# Designing an antibody Fv against a CENP-V/GFA protein

The target is a CENP-V/GFA domain-containing protein from Rhodobacterales. Its site spans strands, loops and a helix, mixing acidic and hydrophobic side chains.

Target sequence: MSVARGHCLCGAVTVQVTDLPDELSACHCALCTRWGGGVQMGIEVPLSALTVAGPVKRHRSSELADRAWCDTCGSSLFLAGHGEDVVWLSPGLFENAGGAELVSVVYADRHPDGFWLEGARVERVSQQDYEADNPHLNEEC

Starting design: VH: QVQLVQSGAEVKKPGASVKVSCKAFGYTYRDYYYHWVRQAPGQGLEWVGWIKFSNGRINYAQKFQGRVTMTRDTSISTAYMELSRLRSDDTAVYYCARSPQFIQMLIIWGQGTMVTVSS VL: DIQMTQSPSSVSASVGDRVTIACRASESVEFLLNWYQQRPGKAPQLLIYAASTRLSGVPSRFSGSGSGTDFTLTINSLQPEDFATYYCQQDLDGKLTFGGGTKLEIK

The two are predicted to dock like this:
Amino acid sequence: MSVARGHCLCGAVTVQVTDLPDELSACHCALCTRWGGGVQMGIEVPLSALTVAGPVKRHRSSELADRAWCDTCGSSLFLAGHGEDVVWLSPGLFENAGGAELVSVVYADRHPDGFWLEGARVERVSQQDYEADNPHLNEEC
Amino acid sequence: QVQLVQSGAEVKKPGASVKVSCKAFGYTYRDYYYHWVRQAPGQGLEWVGWIKFSNGRINYAQKFQGRVTMTRDTSISTAYMELSRLRSDDTAVYYCARSPQFIQMLIIWGQGTMVTVSS
Amino acid sequence: DIQMTQSPSSVSASVGDRVTIACRASESVEFLLNWYQQRPGKAPQLLIYAASTRLSGVPSRFSGSGSGTDFTLTINSLQPEDFATYYCQQDLDGKLTFGGGTKLEIK
Repeated sequence: MSVARGHCLCGAVTVQVTDLPDELSACHCALCTRWGGGVQMGIEVPLSALTVAGPVKRHRSSELADRAWCDTCGSSLFLAGHGEDVVWLSPGLFENAGGAELVSVVYADRHPDGFWLEGARVERVSQQDYEADNPHLNEEC
Repeated sequence: QVQLVQSGAEVKKPGASVKVSCKAFGYTYRDYYYHWVRQAPGQGLEWVGWIKFSNGRINYAQKFQGRVTMTRDTSISTAYMELSRLRSDDTAVYYCARSPQFIQMLIIWGQGTMVTVSS
Repeated sequence: DIQMTQSPSSVSASVGDRVTIACRASESVEFLLNWYQQRPGKAPQLLIYAASTRLSGVPSRFSGSGSGTDFTLTINSLQPEDFATYYCQQDLDGKLTFGGGTKLEIK
């Protein structure tokens, strides 16, 4: 059992995670692109393993999820699904993204024309394929 | 479209165990939750628990904690529920169902598996 | 565990009637309330999620409302295919609880 420690840009928000997962994912849907500055990445972390301290502000970005940031500096902290016992924590809160490997990109065909994400073992899922399994979603996520 | 097909009906004696399977056919992305929901004859729906297919994380209803085990085999797109120390009041149809991330809403359902526990 | 109480447990109605089914949670579930329809001998089918959002393909005569602890499902102008059992379900923090169900019967 190990504890990973991270913080926002200004240091006012700190996070601690017991046994930080070593995989991360990315999303290029419209909401994630707008919120995250081209992409939103996350490490899926159980609420039971997570401690957050400091000035956190939240926004209900859809009927499905909230997005949170540091109220002082604006650093992205996490995405929280309303029916989840986890959050998707911003990997940049940790040095070296906590050592996590990119394993999944959803809405992969929606990346901006000028760039794309690469990794050693990335599963890429198009908008069409993802929404076939998630009929409640649309391109805005 | 995705279809969930469950294993066939089971008849068991009190004290035994039962293992029900749920195989997904069609395109399947790794980050879904497979739920088990049971319905005793003439009764309502009762949530048993879920397993997240990609990483095997589980969440069981308190009533079943210690008697239920949920597993999955990613190579054959199959989820399993095993219920031990069966009692007559475990007689029910056991459904598997799938939900997406973010909200636990059961969009795709299997056909159900009748489990009968009788002495 | 969060307990969900549905009322009434059954209701008789005629084609064309308006029916309202209530669901009450023992503590706030915010907007995390889903509604299902189950026809005899069939698996349940999702109708409404997040209290009020209809799943694609669900007729507009079905509507959901409420937040916190008190929720309703309303069916305007009942059709013959609507005679079924209806369940509410909460999913706060990833644990699920169903209501006891409301059986809608033809009068």

All structures and outcomes here are computed, and none has been tested experimentally. Binder residues are marked VH or VL, and unmarked residues belong to the target. Numbering runs sequentially along each chain. Each candidate is built from, and compared with, the best design so far.

## Candidate 1

VH Arg30 forms a salt bridge with Glu23. VH Phe102 nestles against Leu79, Gly81 and Trp88, while its backbone hydrogen-bonds to Gly83 and Glu84. Could you tell me whether VH R30I/F102I improves affinity?

No, predicted affinity drops sharply, and no reliable pose emerges. Losing the charge, the ring or both may be responsible.

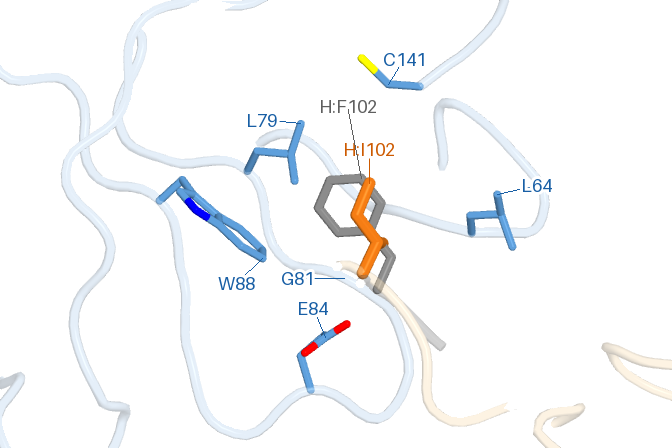
VH F102I is shown near Leu79, Gly81 and Trp88, with the old side chain gray, the new one orange and target residues blue. Dashes in these pictures mark polar contacts in a single prediction; a bond that most other predictions lack is treated as absent in the text.

## Candidate 2

VH Gln101 rests on Trp88, and VL Asp93 grazes His82, Glu84 and Asp85. How does VH Q101P with VL D93G change affinity?

It probably raises it, and both replacements are kept. Each new residue makes only faint contact. Proline may stiffen its loop, while glycine may relieve repulsion from Glu84 and Asp85.

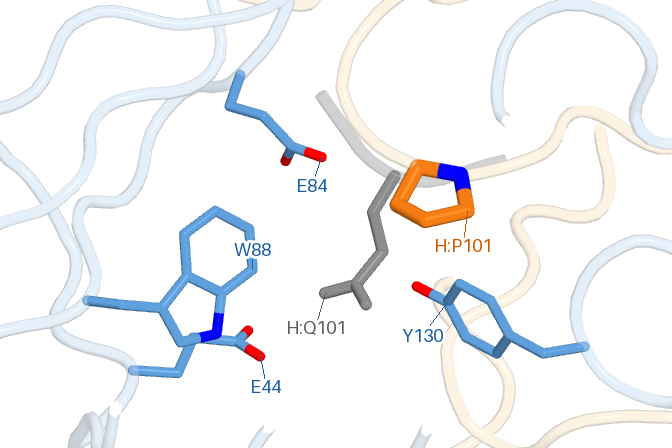
VH Q101P is shown with Glu84, Trp88 and Tyr130.

## Candidate 3

VH Arg57 lies against Pro46 and pairs with Asp85, while VL Gly94 skims Gly83 and Glu84. Does VH R57L with VL G94A hurt binding?

Yes, predicted binding suffers badly. The binder cannot be placed with confidence, and the lost salt bridge is a plausible cause.

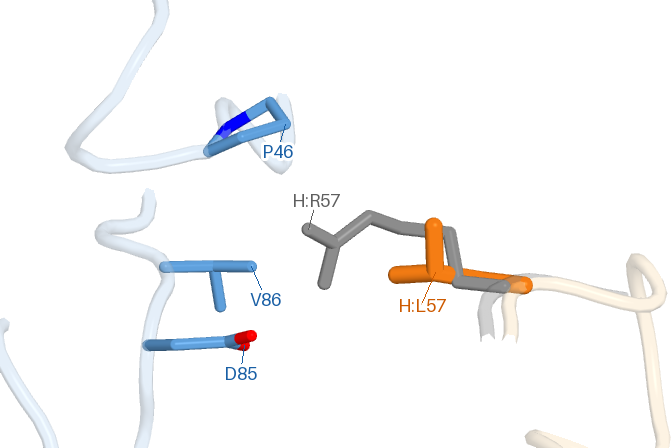
VH R57L, overlaid on the earlier design's pose, appears with Pro46, Asp85 and Val86.

## Candidate 4

VH Tyr29 hydrogen-bonds to Ser104 and touches Val106, Val125 and Tyr130. VH Gln104 hydrogen-bonds to the Gly83 backbone. Is it true that VH Y29D/Q104V would leave binding unaffected?

No, predicted binding falls steeply, with no dependable pose. Aspartate likely suits this hydrophobic patch poorly, and valine's side chain cannot hydrogen-bond.

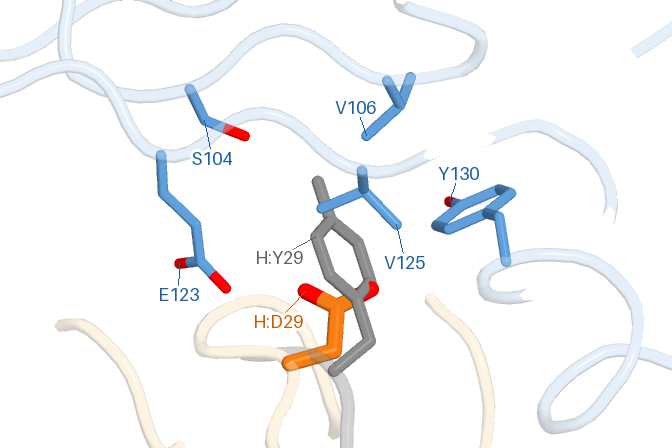
VH Y29D is shown with Ser104, Val106, Val125 and Tyr130.

## Candidate 5

VH Asp31 sits near the like-charged Glu44, to which VH Asn55 hydrogen-bonds. VH Phe102 contacts Leu64, Leu79, Gly81 and Trp88. Does VH D31K/N55T/F102Y weaken or strengthen the association?

It weakens the modelled association. VH Tyr102 keeps the ring contacts, but VH Lys31 only brushes the target, VH Thr55 disengages and VH Gln104 loses its bond to Gly83. These losses may outweigh gains such as a salt bridge from VH Arg57 to Glu44.

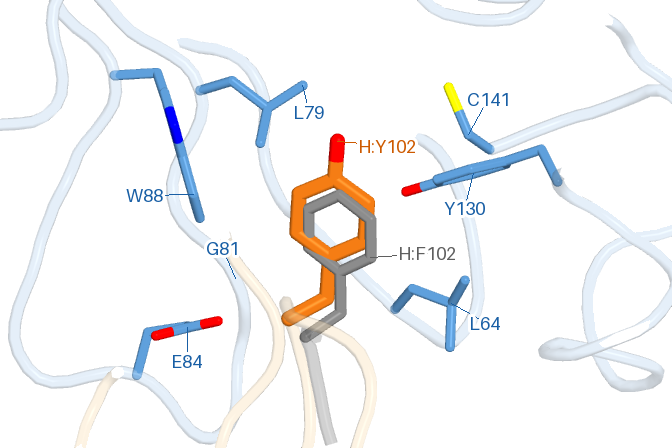
VH F102Y is shown with Leu64, Leu79, Gly81 and Trp88.

## Candidate 6

VH Asp31 remains near Glu44, and VL Leu55 leans on Pro135. Does VH D31P with VL L55I improve affinity?

No, predicted affinity drops. VH Pro31 makes no lasting contact, and VL Ile55 scarcely reaches Pro135. Looser packing or a constrained backbone may cost more than removing the repulsion gains.

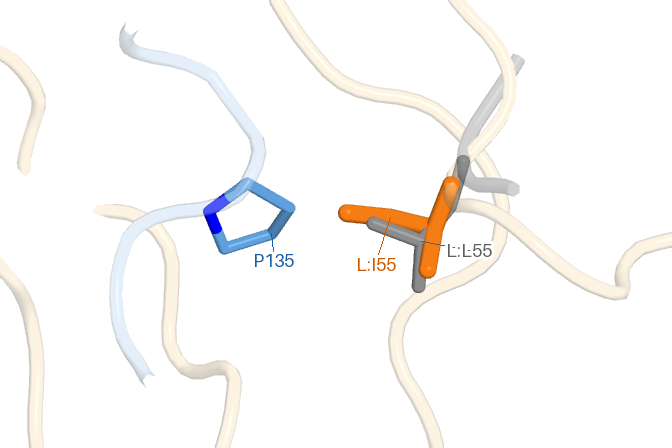
VL L55I is shown beside Pro135.

## Candidate 7

VH Phe102 occupies the patch around Leu79 and Trp88. VH Ile107 grazes Asp133 and Pro135, and VL Asp91 grazes Gly83. How does VH F102I/I107L with VL D91Y change affinity?

It probably lowers it greatly, and no trustworthy pose results. Suspicion falls on VH F102I, shared with candidate 1, though it is not isolated.

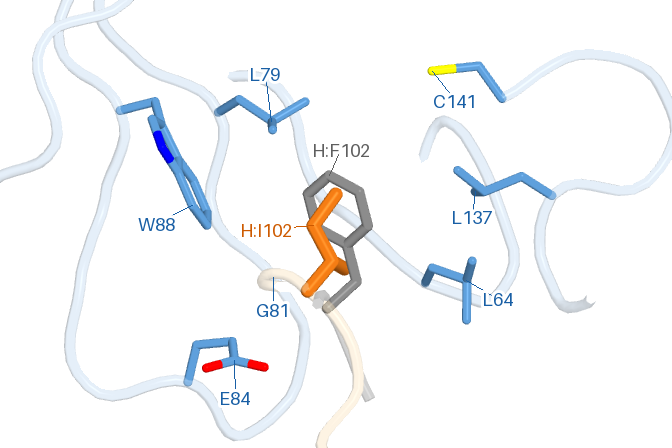
VH F102I is shown with Leu64, Leu79 and Trp88.

## Candidate 8

VL Leu32 rests against His82, while VH Phe102 covers Leu64, Leu79, Gly81 and Trp88. Does VH F102I with VL L32T hurt binding?

Yes, computed binding is far weaker, and the pose is unresolved. The recurring pattern suggests that branched isoleucine cannot stand in for a flat ring here.

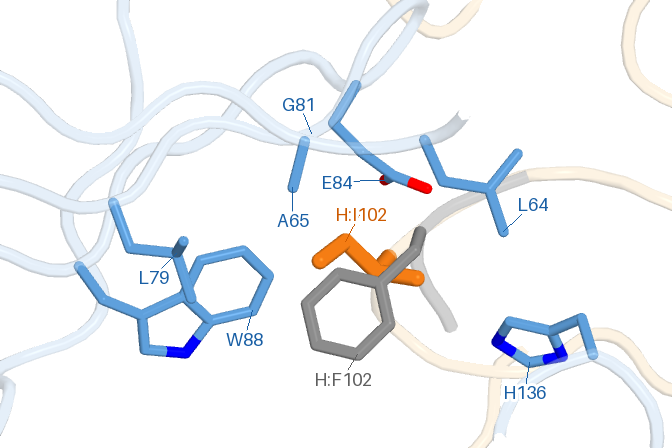
VH F102I appears among Leu64, Ala65, Leu79 and Trp88.

## Candidate 9

VH Lys52 forms a salt bridge with Glu44, and VH Ile103 touches Leu64. Would VH K52M/I103L leave binding unaffected?

No, predicted binding drops heavily, leaving no reliable pose. Uncharged methionine cannot keep the salt bridge, which seems a likelier cause than the modest change to leucine.

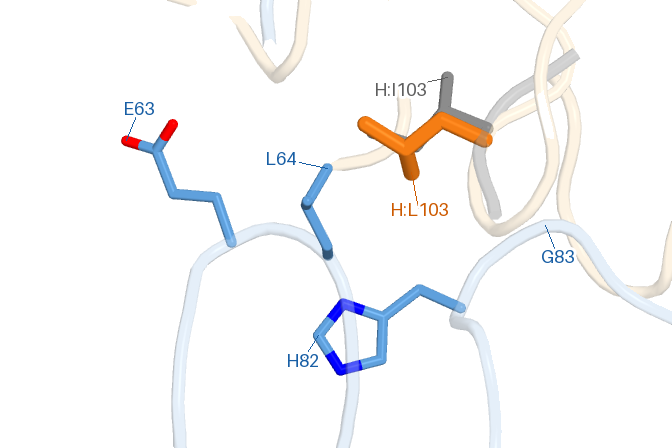
VH I103L is shown with Glu63, Leu64 and His82.

## Candidate 10

VH Arg30 pairs with Glu23 and VH Arg57 with Asp85, while VH Pro101 skims Glu84, Tyr130 and His136. Does VH R30Y/R57E/P101I weaken or strengthen the association?

It greatly weakens the predicted association, and the binder's placement is uncertain. Removing both arginines and putting an acid near Asp85 probably spoils the charge match.

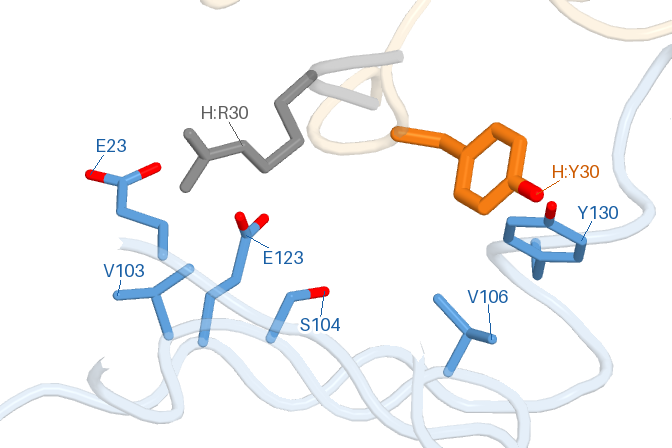
VH R30Y, overlaid on the earlier design's pose, appears with Glu23, Val103 and Glu123.

## Candidate 11

VH Arg98 only brushes Asp133, as VL Asp91 does Gly83. Can you tell whether VH R98Y with VL D91E improves affinity?

No, computed affinity drops. Both new contacts stay faint, but VH Tyr27 loses Asp129 and VH Tyr32 loses Asn134. Removing a positive charge near Asp133 may loosen this edge of the interface.

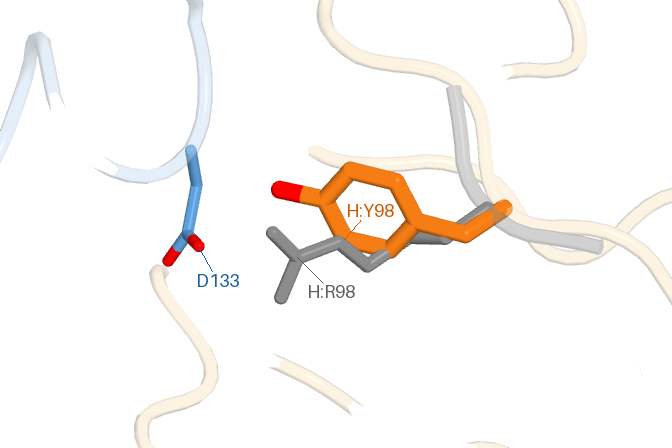
VH R98Y is shown beside Asp133.

## Candidate 12

VH Tyr34 has no consistent target contact. VL Asp91 grazes Gly83, and VL Gly94 grazes Gly83 and Glu84. How does VH Y34I with VL D91Y/G94A change affinity?

It probably raises it, and all three replacements carry forward. VL Tyr91 settles against Gly83, and VL Ala94 against Glu84 and Asp85. A closer fit to this loop may explain the gain. Both VL replacements also appear in earlier losing candidates, pointing toward their companion replacements as the trouble there.

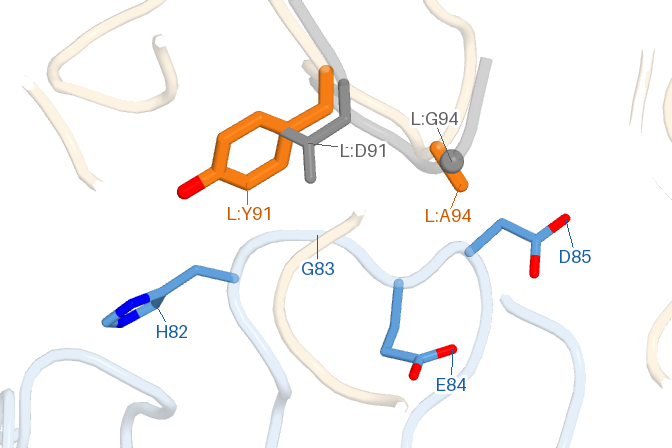
VL D91Y/G94A is shown with His82, Gly83, Glu84 and Asp85.

## Candidate 13

VH Tyr33 touches and hydrogen-bonds to Glu84, while VH Ile103 lies against Leu64. Does VH Y33R/I103G hurt binding?

No, it is predicted to help, and both replacements are kept. VH Arg33 forms salt bridges with Glu84 and Asp85, and the VH Gly103 backbone hydrogen-bonds to Glu84. Better charge pairing, perhaps aided by glycine's flexibility, seems to outweigh the hydrogen bonds lost by VH Phe102 and VH Gln104.

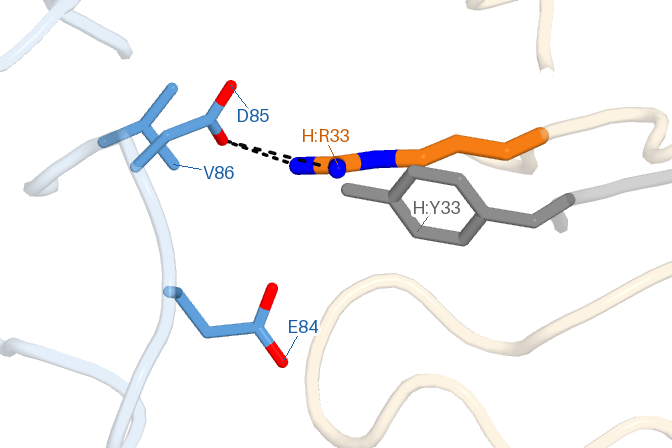
VH Y33R is shown with Glu84, Asp85 and Val86.

## Candidate 14

VH Pro101 now rests on Trp88, VH Met105 contacts Leu64 and His136, and VL Leu92 skims Gly83. Is it true that VH P101A/M105L with VL L92E would leave binding unaffected?

No, binding is expected to drop. VH Ala101 hardly reaches Trp88, VH Leu105 keeps only His136, and VL Glu92 stays peripheral. Reduced hydrophobic packing is a likely reason.

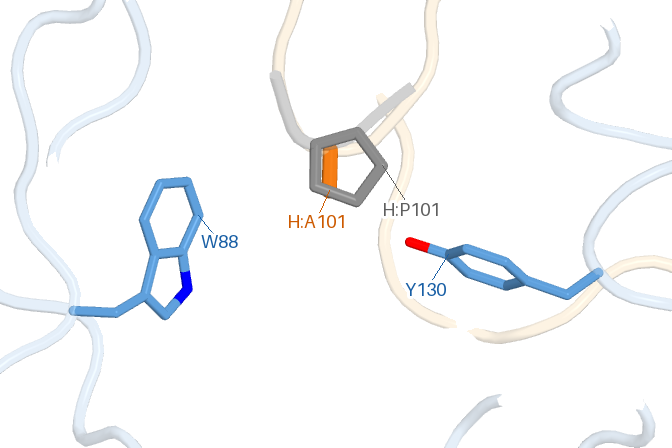
VH P101A is shown with Trp88 and Tyr130.

## Candidate 15

The VH Gly103 backbone hydrogen-bonds to Glu84, and VL Leu92 lightly touches Gly83. Does VH G103F with VL L92N weaken or strengthen the association?

It weakens the modelled association severely. Yet VH Phe103 keeps that bond and adds packing against Leu64 and His136. Although VH Gln1 loses Ala132 and Asp133, the contacts do not explain so large a fall.

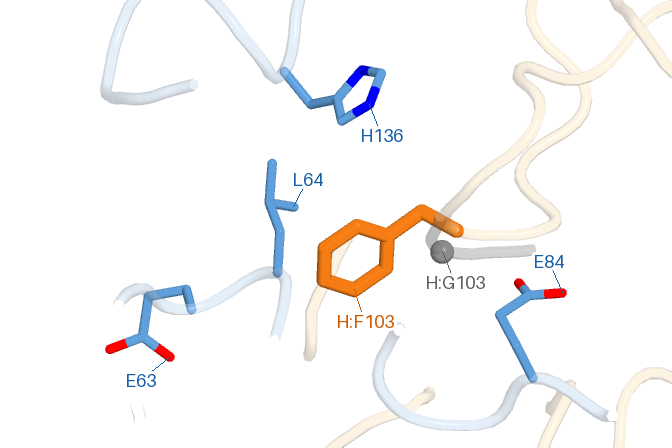
VH G103F is shown with Leu64, Glu84 and His136.

## Candidate 16

VL Tyr91 now just brushes Leu64, His82, Gly83 and Glu84, while VL Gly93 shares a backbone hydrogen bond with Gly83. Does VL Y91H/G93N improve affinity?

No, predicted affinity is about steady, and the replacements are not kept. VL His91 remains in light contact and VL Asn93 preserves the backbone bond, which may be why little changes.

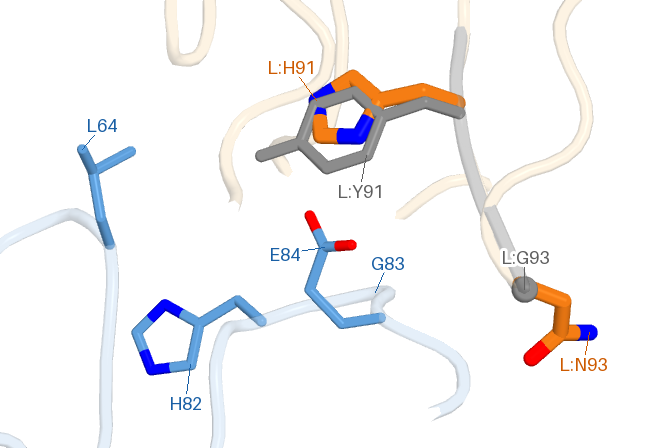
VL Y91H/G93N is shown with Leu64, His82, Gly83 and Glu84.

## The resulting design

Candidate 13 is the best overall, with far stronger predicted binding than the start. It carries VH Y33R/Y34I/Q101P/I103G and VL D91Y/D93G/G94A.

Final design: VH: QVQLVQSGAEVKKPGASVKVSCKAFGYTYRDYRIHWVRQAPGQGLEWVGWIKFSNGRINYAQKFQGRVTMTRDTSISTAYMELSRLRSDDTAVYYCARSPPFGQMLIIWGQGTMVTVSS VL: DIQMTQSPSSVSASVGDRVTIACRASESVEFLLNWYQQRPGKAPQLLIYAASTRLSGVPSRFSGSGSGTDFTLTINSLQPEDFATYYCQQYLGAKLTFGGGTKLEIK

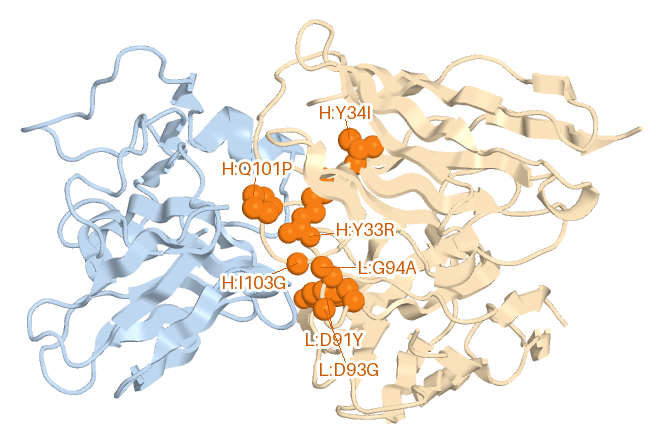
The final complex shows the target in pale blue and the binder in pale orange, with side chains that differ from the start as orange spheres.

## What this target wants

Every candidate combines replacements, so individual preferences are inferred. The predictions favor positive side chains facing the target's acids: VH Arg30 at Glu23, VH Lys52 at Glu44, VH Arg33 at Glu84 and Asp85, VH Arg57 at Asp85, and VH Arg98 at Asp133.

They also favor aromatic rings on the hydrophobic patches, with VH Tyr29 against Val106, Val125 and Tyr130, and VH Phe102 against Leu64, Leu79 and Trp88. VH Pro101, VH Met105 and VL Leu55 supply the surrounding packing. Along Gly83 and Glu84, small residues making backbone hydrogen bonds fare well, as at VH Gly103, VL Gly93 and VL Ala94, although VL positions 91 and 93 tolerate some variation.

The predictions argue against removing the positive charges, placing acids near Glu84 and Asp85, giving up the rings at VH positions 29 and 102, or putting a bulky ring at VH position 103.